# Reading a minibinder interface on a MerR family regulator

The surface this binder covers has two main parts: a mixed polar and hydrophobic patch near the target's N-terminus, and a largely hydrophobic stretch formed by a later helix and the C-terminal region. The target is a MerR family transcriptional regulator from Alphaproteobacteria, possibly just one domain of it, and the binder is a helical protein of 94 residues.

Target sequence: MLISEFARATGLSADTIRFYVRRGLIDPQAGTKGGRNPYQLFTPEHVRTAQLIRIGQALGLSLKEIGALLADVRDGRMDRDRSLAIMLDQRDRLRRKASEIGRMAGYLDAKITWVEAGSTGEQPQFADFVPMRDESVAVAPCHGTAD

Starting binder: GFELLKYFSRQDIKDIFKFLVRVGVDVQSFFAIRNFILEQLAEYNPEKAEELYERTNEEVDDLDFDEDDIEPLEEIVDELLDELLDEIEEEERR

In silico complex, binder last:
């Protein structure tokens, strides 16, 4: 199938697909039907690979980790301990992300209140709710230094 | 126009977009963010938007989208937002 049908089948943007091809995560066949302009042909196996990449990224895996995972699956090297290690690491990453998203919701609550009051006075600032720098430093605004 | 400026400061807009990169660091989501900013920029300076499209494609080519890559990806978004917001401010001065 051509890139447009592949995009529809996978839900990926053309830029994402081109990136996967450039990085060698998906290796489409070259087509020269009619002999003029080369084009890329994607297969149902490529759709499955793209879905595995999307699942891996949704779970927080890097492209390097996804590449290694795809190779392990292909070569039959996925065992219980490997799978458990991946799940434990991803759970911890997701818990950190959920905490950050919760802080963003708090900022939006304050922003909504400020807008409803007429958008006057000191507006809430994002950095007061969601610290953006130096994760190793205490970031809790409950210490009363930035309120 | 870019309606977010009505309710969000320039710095908060930049911090919000960098937050989106930090919590959703995957290829599809990054390109969606990059493309959103470039589509807005193209309304003011289509030549610059095209230049930045090609440049950012090159800048991400070697990235693995892991935790070490979050800062480089945030910097790309930060620079794109500076270009967009500078164009909006220049247009408003006319």
């Amino acid at each position: 199938m051509l890139i447009s049908e592949f995009a529809r089948a996978t839900g990926l943007s053309a830029d994402t697909i081109r990136f996967y091809v450039r990085r060698g995560l998906i290796d489409p066949q070259a087509g020269t039907k009619g002999g003029r302009n080369p084009y890329q042909l994607f297969t149902p196996e490529h759709v499955r690979t793209a879905q595995l990449i999307r699942i891996g990224q949704a779970l927080g895996l890097s492209l390097k980790e996804i590449g290694a995972l795809l190779a392990d699956v292909r070569d039959g090297r996925m065992d219980r301990d490997r799978s458990l290690a991946i799940m434990l690491d991803q759970r911890d990453r997701l818990r950190r992300k959920a905490s950050e998203i919760g802080r963003m919701a708090g900022y939006l609550d304050a922003k909504i209140t400020w807008v409803e009051a007429g958008s006057t006075g000191e507006q809430p600032q994002f950095a007061d709710f969601v610290p953006m720098r130096d994760e190793s430093v205490a970031v809790a605004p409950c210490h009363g230094t930035a309120d | 126009g870019f309606e977010l400026l009505k309710y969000f400061s320039r710095q908060d807009i930049k911090d919000i977009f960098k937050f989106l990169v930090r919590v959703g660091v995957d290829v599809q989501s990054f390109f969606a963010i990059r493309n959103f900013i470039l589509e807005q920029l193209a309304e003011y300076n289509p030549e610059k938007a095209e230049e930045l499209y090609e440049r950012t494609n090159e800048e991400v080519d070697d990235l693995d989208f892991d935790e070490d890559d979050i800062e480089p990806l945030e910097e790309i978004v930060d620079e794109l937002l500076d270009e967009l917001l500078d164009e909006i401010e220049e247009e408003e001065r006319r």

All structures and outcomes here come from a structural model, so they are plausible predictions that no experiment has checked. Every change is made to the binder, and each design is built on and compared with the working design, the best so far.

## Helix 3 and the N-terminal patch

Q: Should Gln28Glu/Glu91Asp be avoided?

A: Not necessarily; the predicted effect is neutral. Binder Gln28, in helix 3, hydrogen-bonds to target Ser13, Thr16 and the Gly11 backbone. Glutamate keeps the Ser13 and Thr16 bonds but loses Gly11, probably because a carboxylate cannot donate a hydrogen bond. Binder position 91 makes no lasting contact either way.

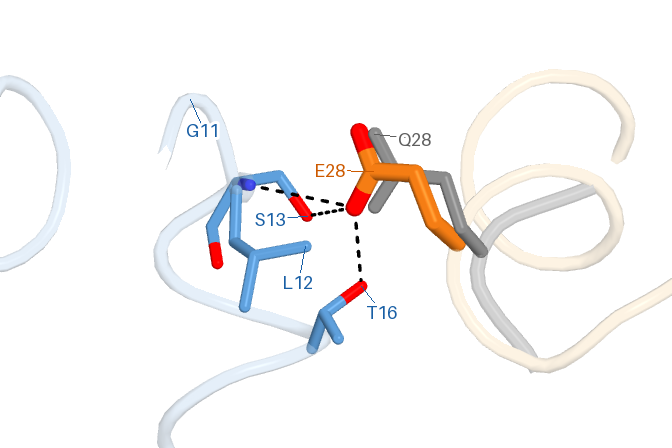
Gln28Glu beside target Gly11, Leu12, Ser13 and Thr16, with the old side chain gray, the new one orange and target residues blue. Only one of the repeated predictions is pictured each time, with dashes for its possible hydrogen bonds; the text goes by what most predictions agree on, which may be fewer bonds.

Q: Is Asp15Asn/Gln28Glu/Thr56Ser a stronger binder than the working design?

A: No, it is modelled as equivalent. Binder Glu28 behaves as before, and position 56 stays off the interface. In helix 2, binder Asn15 rests against target Phe126 and Met132 just as aspartate does, suggesting that this contact needs no charge.

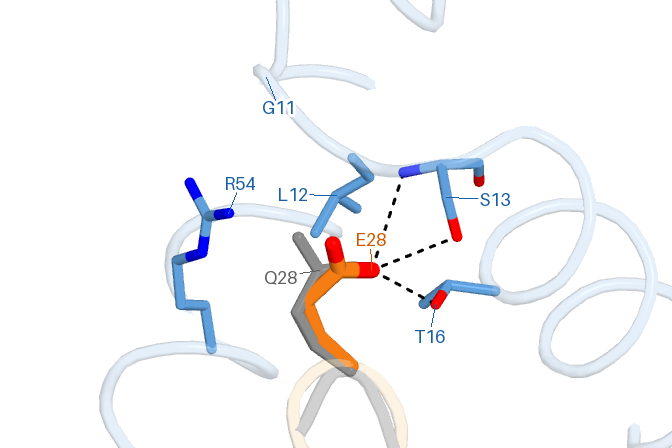
Gln28Glu with target Gly11, Ser13, Thr16 and Arg54.

Q: Would Gln28Glu/Asn57Asp/Asp61Ala be a step backward?

A: No, the prediction is more like standing still. In helix 4, binder Ala61 gives up a salt bridge to target Arg22 but keeps its backbone bond to target Arg23. Binder Asp57 brings a like charge near target Asp15, which loses its bond to binder Tyr53. The contacts do not explain why this costs so little.

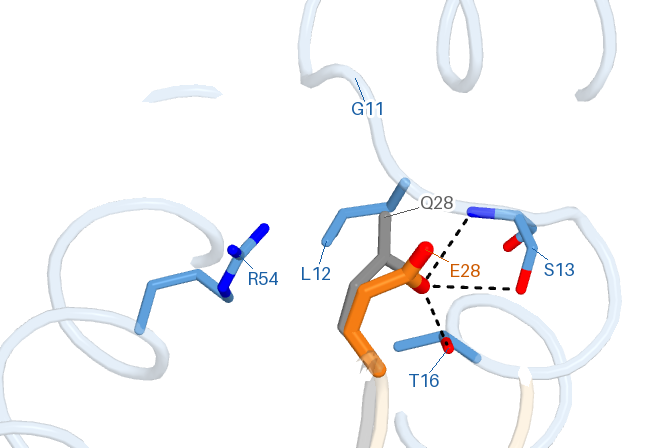
Gln28Glu near target Leu12, Ser13 and Thr16.

Q: Should Asp12Phe/Val27Leu/Asp66Glu be considered a gain-of-binding variant?

A: No, predicted binding falls sharply, and the model cannot place the binder reliably. In the working design, binder Asp12 hydrogen-bonds to target Tyr107 and the Phe126 backbone, which a phenylalanine side chain cannot do. Binder Val27 nestles among target Thr16, Phe19, Tyr20 and Leu63, where leucine may be too large. Binder Asp66 touches target Ser62. Any of these changes could be responsible.

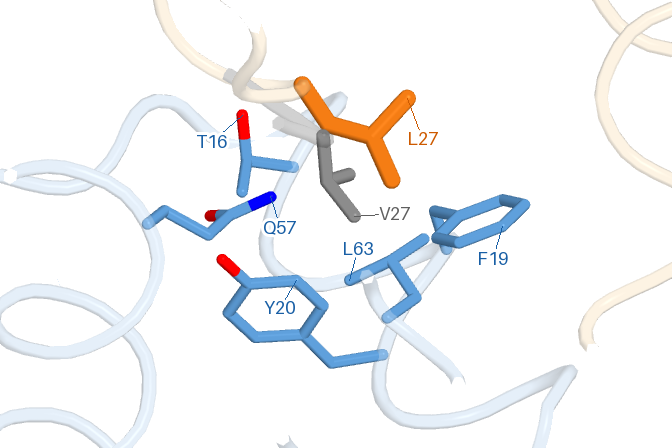
Val27Leu among target Thr16, Phe19, Tyr20, Gln57 and Leu63.

## The acidic loop and the flanking helices

Q: If Asp62His/Glu67Lys were adopted, would it be worth keeping?

A: Not especially; computed binding hardly moves. Binder position 62 only grazes target Arg23 either way. At the start of helix 5, binder Lys67 trades glutamate's salt bridge with target Arg96 for one with target Asp89, though it also nears the positive target Arg93. With both charges nearby, this site seems to accept either sign.

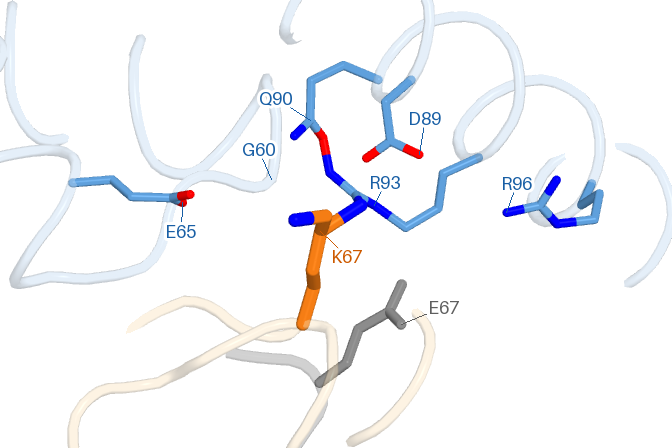
Glu67Lys with target Asp89, Arg93 and Arg96.

Q: How does Val27Leu/Phe31Ala change affinity for the target?

A: It is predicted to lower it greatly, leaving no trustworthy complex. Binder Phe31 normally covers target Asp15, Thr16 and Phe19, right beside binder Val27. Alanine would uncover that surface while leucine might crowd its own pocket. Leucine has now appeared in both large losses, but never alone.

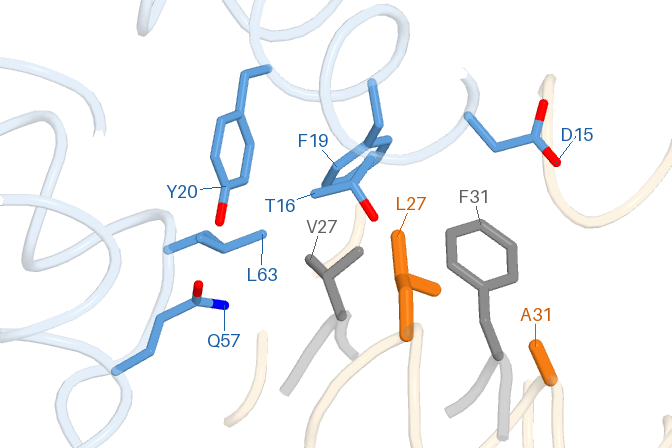
Val27Leu/Phe31Ala with target Asp15, Thr16, Phe19, Tyr20 and Leu63.

Q: Should Lys18Asn/Val23Ala/Gln28Ile be avoided?

A: Yes, predicted binding drops steeply, again without a dependable binding position. Binder Lys18 and Val23 only brush the target, so suspicion falls on position 28. Isoleucine cannot form the side-chain hydrogen bonds that glutamine and glutamate share, although the other changes may contribute.

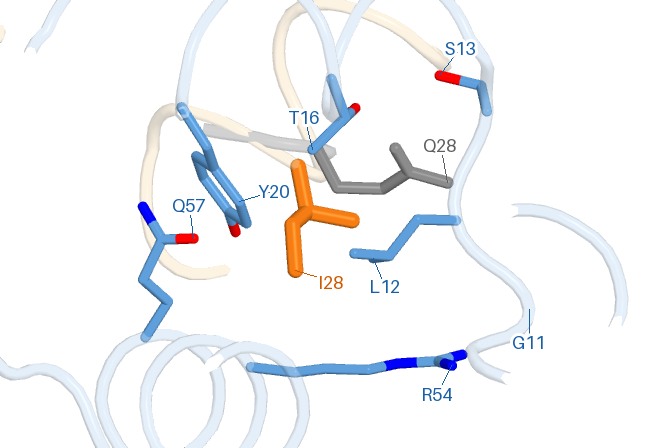
Gln28Ile with target Gly11, Leu12, Ser13 and Thr16.

Q: Is Asp15Glu/Arg34Tyr/Asn57Asp a stronger binder than the working design?

A: No, it is predicted to be much weaker. Binder Glu15 keeps target Phe126 but loses Met132, and binder Asp57 gains a salt bridge to target Arg22. Meanwhile, target Asp15 loses its salt bridge to binder Arg34 and its bond to binder Tyr53. That Tyr53 bond also disappeared in a neutral design, so losing the arginine's positive charge is the likelier cause.

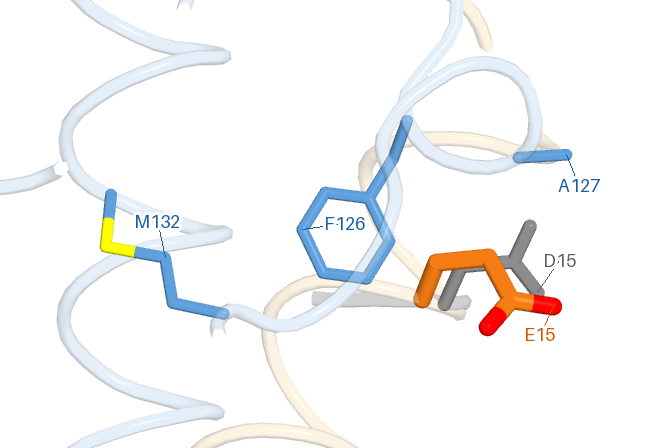
Asp15Glu beside target Phe126, Ala127 and Met132.

Q: Would Asp15Asn/Asp61Ala/Asp66Gly be a step backward?

A: No, it is a predicted step forward and becomes the working design. Binder Asn15 still touches target Phe126. Binder Ala61 gives up the salt bridge to target Arg22, and binder Glu58 takes it over. Binder Gly66 only skims target Ser62.

The first two changes each appeared in neutral designs, which makes the glycine interesting: it may relax the loop or ease its crowding of negative charge. Its effect is not isolated, however.

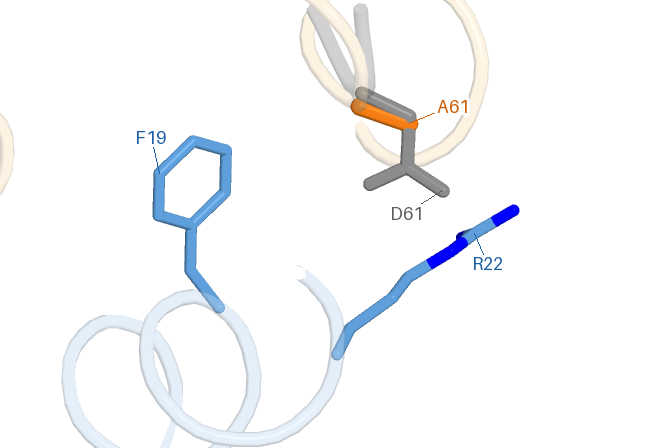
Asp61Ala near target Phe19 and Arg22.

## Aromatic contacts and their neighbours

Q: Should Phe8Arg/Phe65Met be considered a gain-of-binding variant?

A: No, it loses binding in the model. Binder Phe8, in the loop after helix 1, lies against target Tyr107 and Lys111, whereas arginine scarcely reaches Tyr107. Binder Met65 keeps phenylalanine's contact with target Phe19 and adds target Leu63. The lost aromatic contact at position 8 therefore looks the more likely cost.

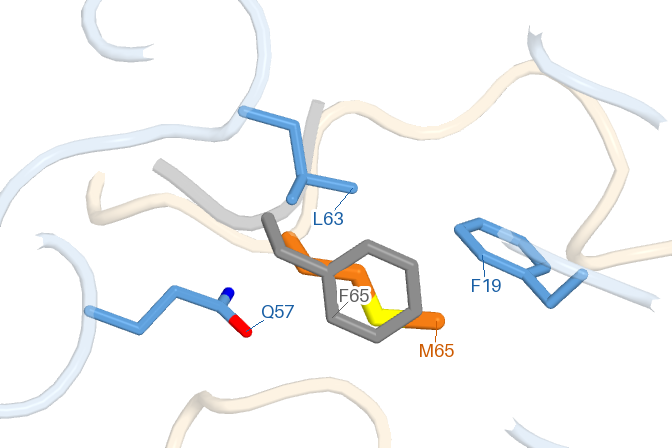
Phe65Met with target Phe19, Gln57 and Leu63.

Q: If Phe31Val/Tyr53Asn/Gly66His were adopted, would it be worth keeping?

A: No, predicted binding declines heavily. Binder Val31 no longer reaches target Phe19 and only grazes target Asp15 and Thr16. Binder Asn53 loses tyrosine's hydrogen bond to target Asp15, and binder Gln28 loses a bond to target Ser13. Binder His66 gains a bond to target Arg93, but this apparently cannot offset the thinner cover on the N-terminal patch.

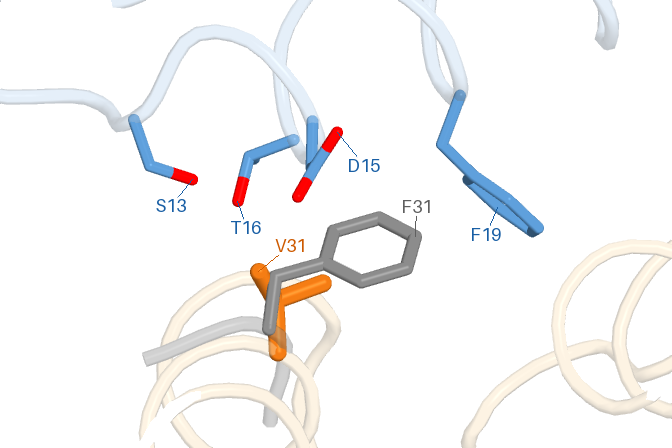
Phe31Val with target Ser13, Asp15, Thr16 and Phe19.

Q: How does Asn35His/Val60Tyr/Gly66Tyr change affinity for the target?

A: The model lowers it substantially. Binder His35 loses asparagine's hydrogen bond to target Asp15. Binder Tyr60 touches target Phe19 as valine does, while binder Tyr66 meets target Leu61 and Ser62 and bonds to Arg93. Once again, new loop contacts accompany a lost partner for target Asp15. That loss may dominate, or the bulky rings may strain the fit.

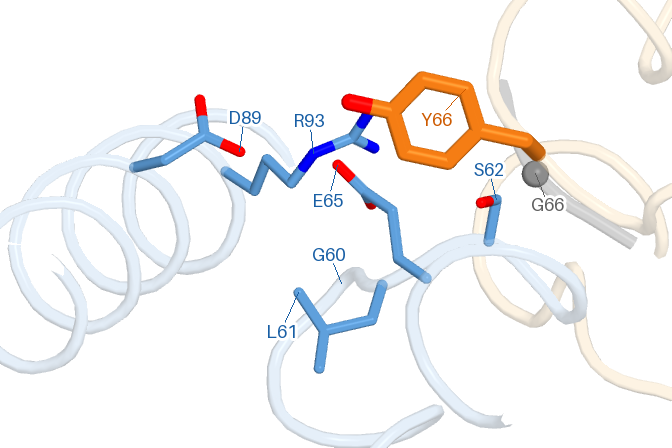
Gly66Tyr with target Leu61, Ser62 and Arg93.

## The C-terminal surface and the rim

Q: Should Asn15Glu/Arg22Asn be avoided?

A: Not necessarily; it computes as neutral. Binder Glu15 retains target Phe126, although neighbouring binder residues lose that contact. Shortening binder Arg22 removes its salt bridge with target Glu100, so this pair seems dispensable. Tolerance of Glu15 here also strengthens the earlier case against Arg34Tyr.

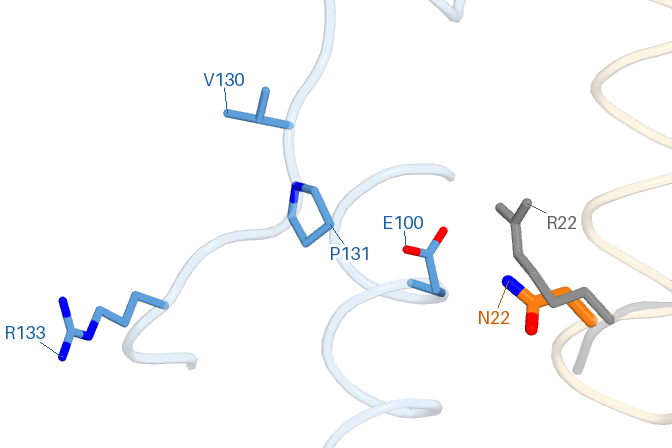
Arg22Asn with target Glu100, Val130, Pro131 and Arg133.

Q: Is Gly24Asn/Glu71Pro a stronger binder than the working design?

A: Yes, it is predicted to be stronger, and both changes are carried forward. Neither original residue has a lasting target contact, and binder Asn24 makes none either. Binder Pro71, in helix 5, now leans against target Arg133. Elsewhere, hydrogen bonds appear from binder Arg22, Val23 and Phe65 to target Pro131, Lys97 and Gln57, respectively. A small backbone adjustment may seat the binder better, but neither change can claim sole credit.

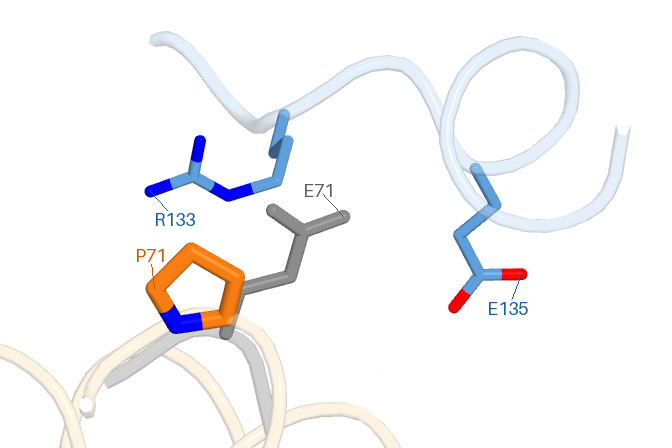
Glu71Pro beside target Arg133 and Glu135.

Q: Would Gln28Glu/Glu43Lys be a step backward?

A: No, modelled binding stays about level. Binder Glu28 again holds target Ser13 and Thr16 while releasing Gly11. The charge reversal at binder position 43 lies away from the target.

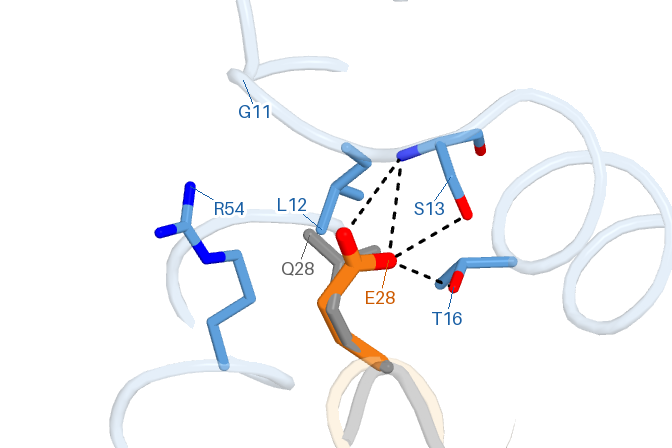
Gln28Glu with target Gly11, Leu12, Ser13 and Thr16.

Q: Should Phe19Glu/Asp26Ala be considered a gain-of-binding variant?

A: No, it is expected to lose binding. Binder Phe19, in helix 2, contacts target Glu100, Ile101, Met104, Phe126 and Val130. Glutamate loses Ile101 and puts a negative charge on a greasy surface, close to the negative Glu100. Binder Ala26 preserves aspartate's contact with target Gln57, so position 19 is the probable cause.

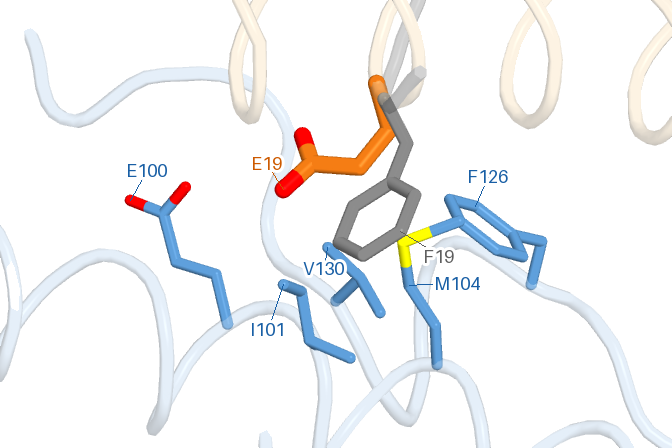
Phe19Glu among target Glu100, Ile101, Met104, Phe126 and Val130.

## The whole interface

The best design carries Asp15Asn/Gly24Asn/Asp61Ala/Asp66Gly/Glu71Pro. It is predicted to bind far better than the starting binder, and its interface is modelled with confidence.

Final binder: GFELLKYFSRQDIKNIFKFLVRVNVDVQSFFAIRNFILEQLAEYNPEKAEELYERTNEEVADLDFGEDDIPPLEEIVDELLDELLDEIEEEERR

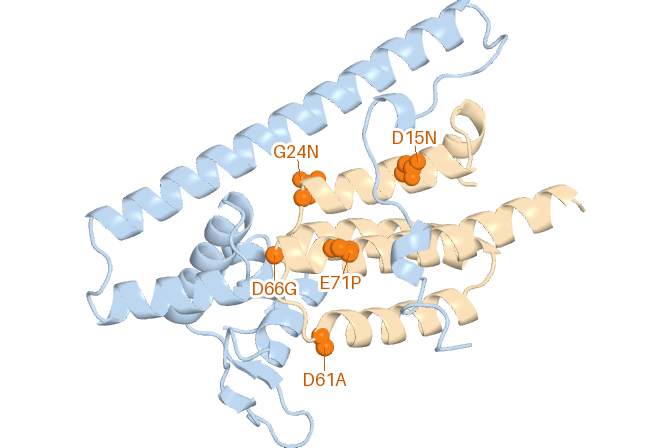
The final complex, with the target pale blue, the binder pale orange and side chains that differ from the start as orange spheres.

What does this target want? Since changes came in groups, each position's role remains an inference. On the N-terminal patch, the predictions favor a compact valine at binder position 27, an aromatic ring at 31, and glutamine or glutamate at 28 to bond with target Ser13 and Thr16. They also favor surrounding target Asp15 with hydrogen-bond donors: binder Arg34, Asn35 and Tyr53.

On the other surface, they favor binder Phe8 against target Tyr107, Asp12 as a hydrogen-bond acceptor, and Phe19 on the hydrophobic patch around target Met104. Binder positions 15, 22, 62 and 67 appear tolerant, while Gly66 and Pro71 belong to the combinations that improve predicted binding.

The predictions argue against charging or shrinking the aromatic anchors, enlarging binder Val27, making position 28 hydrophobic, or trading the partners of target Asp15 for bulky loop contacts.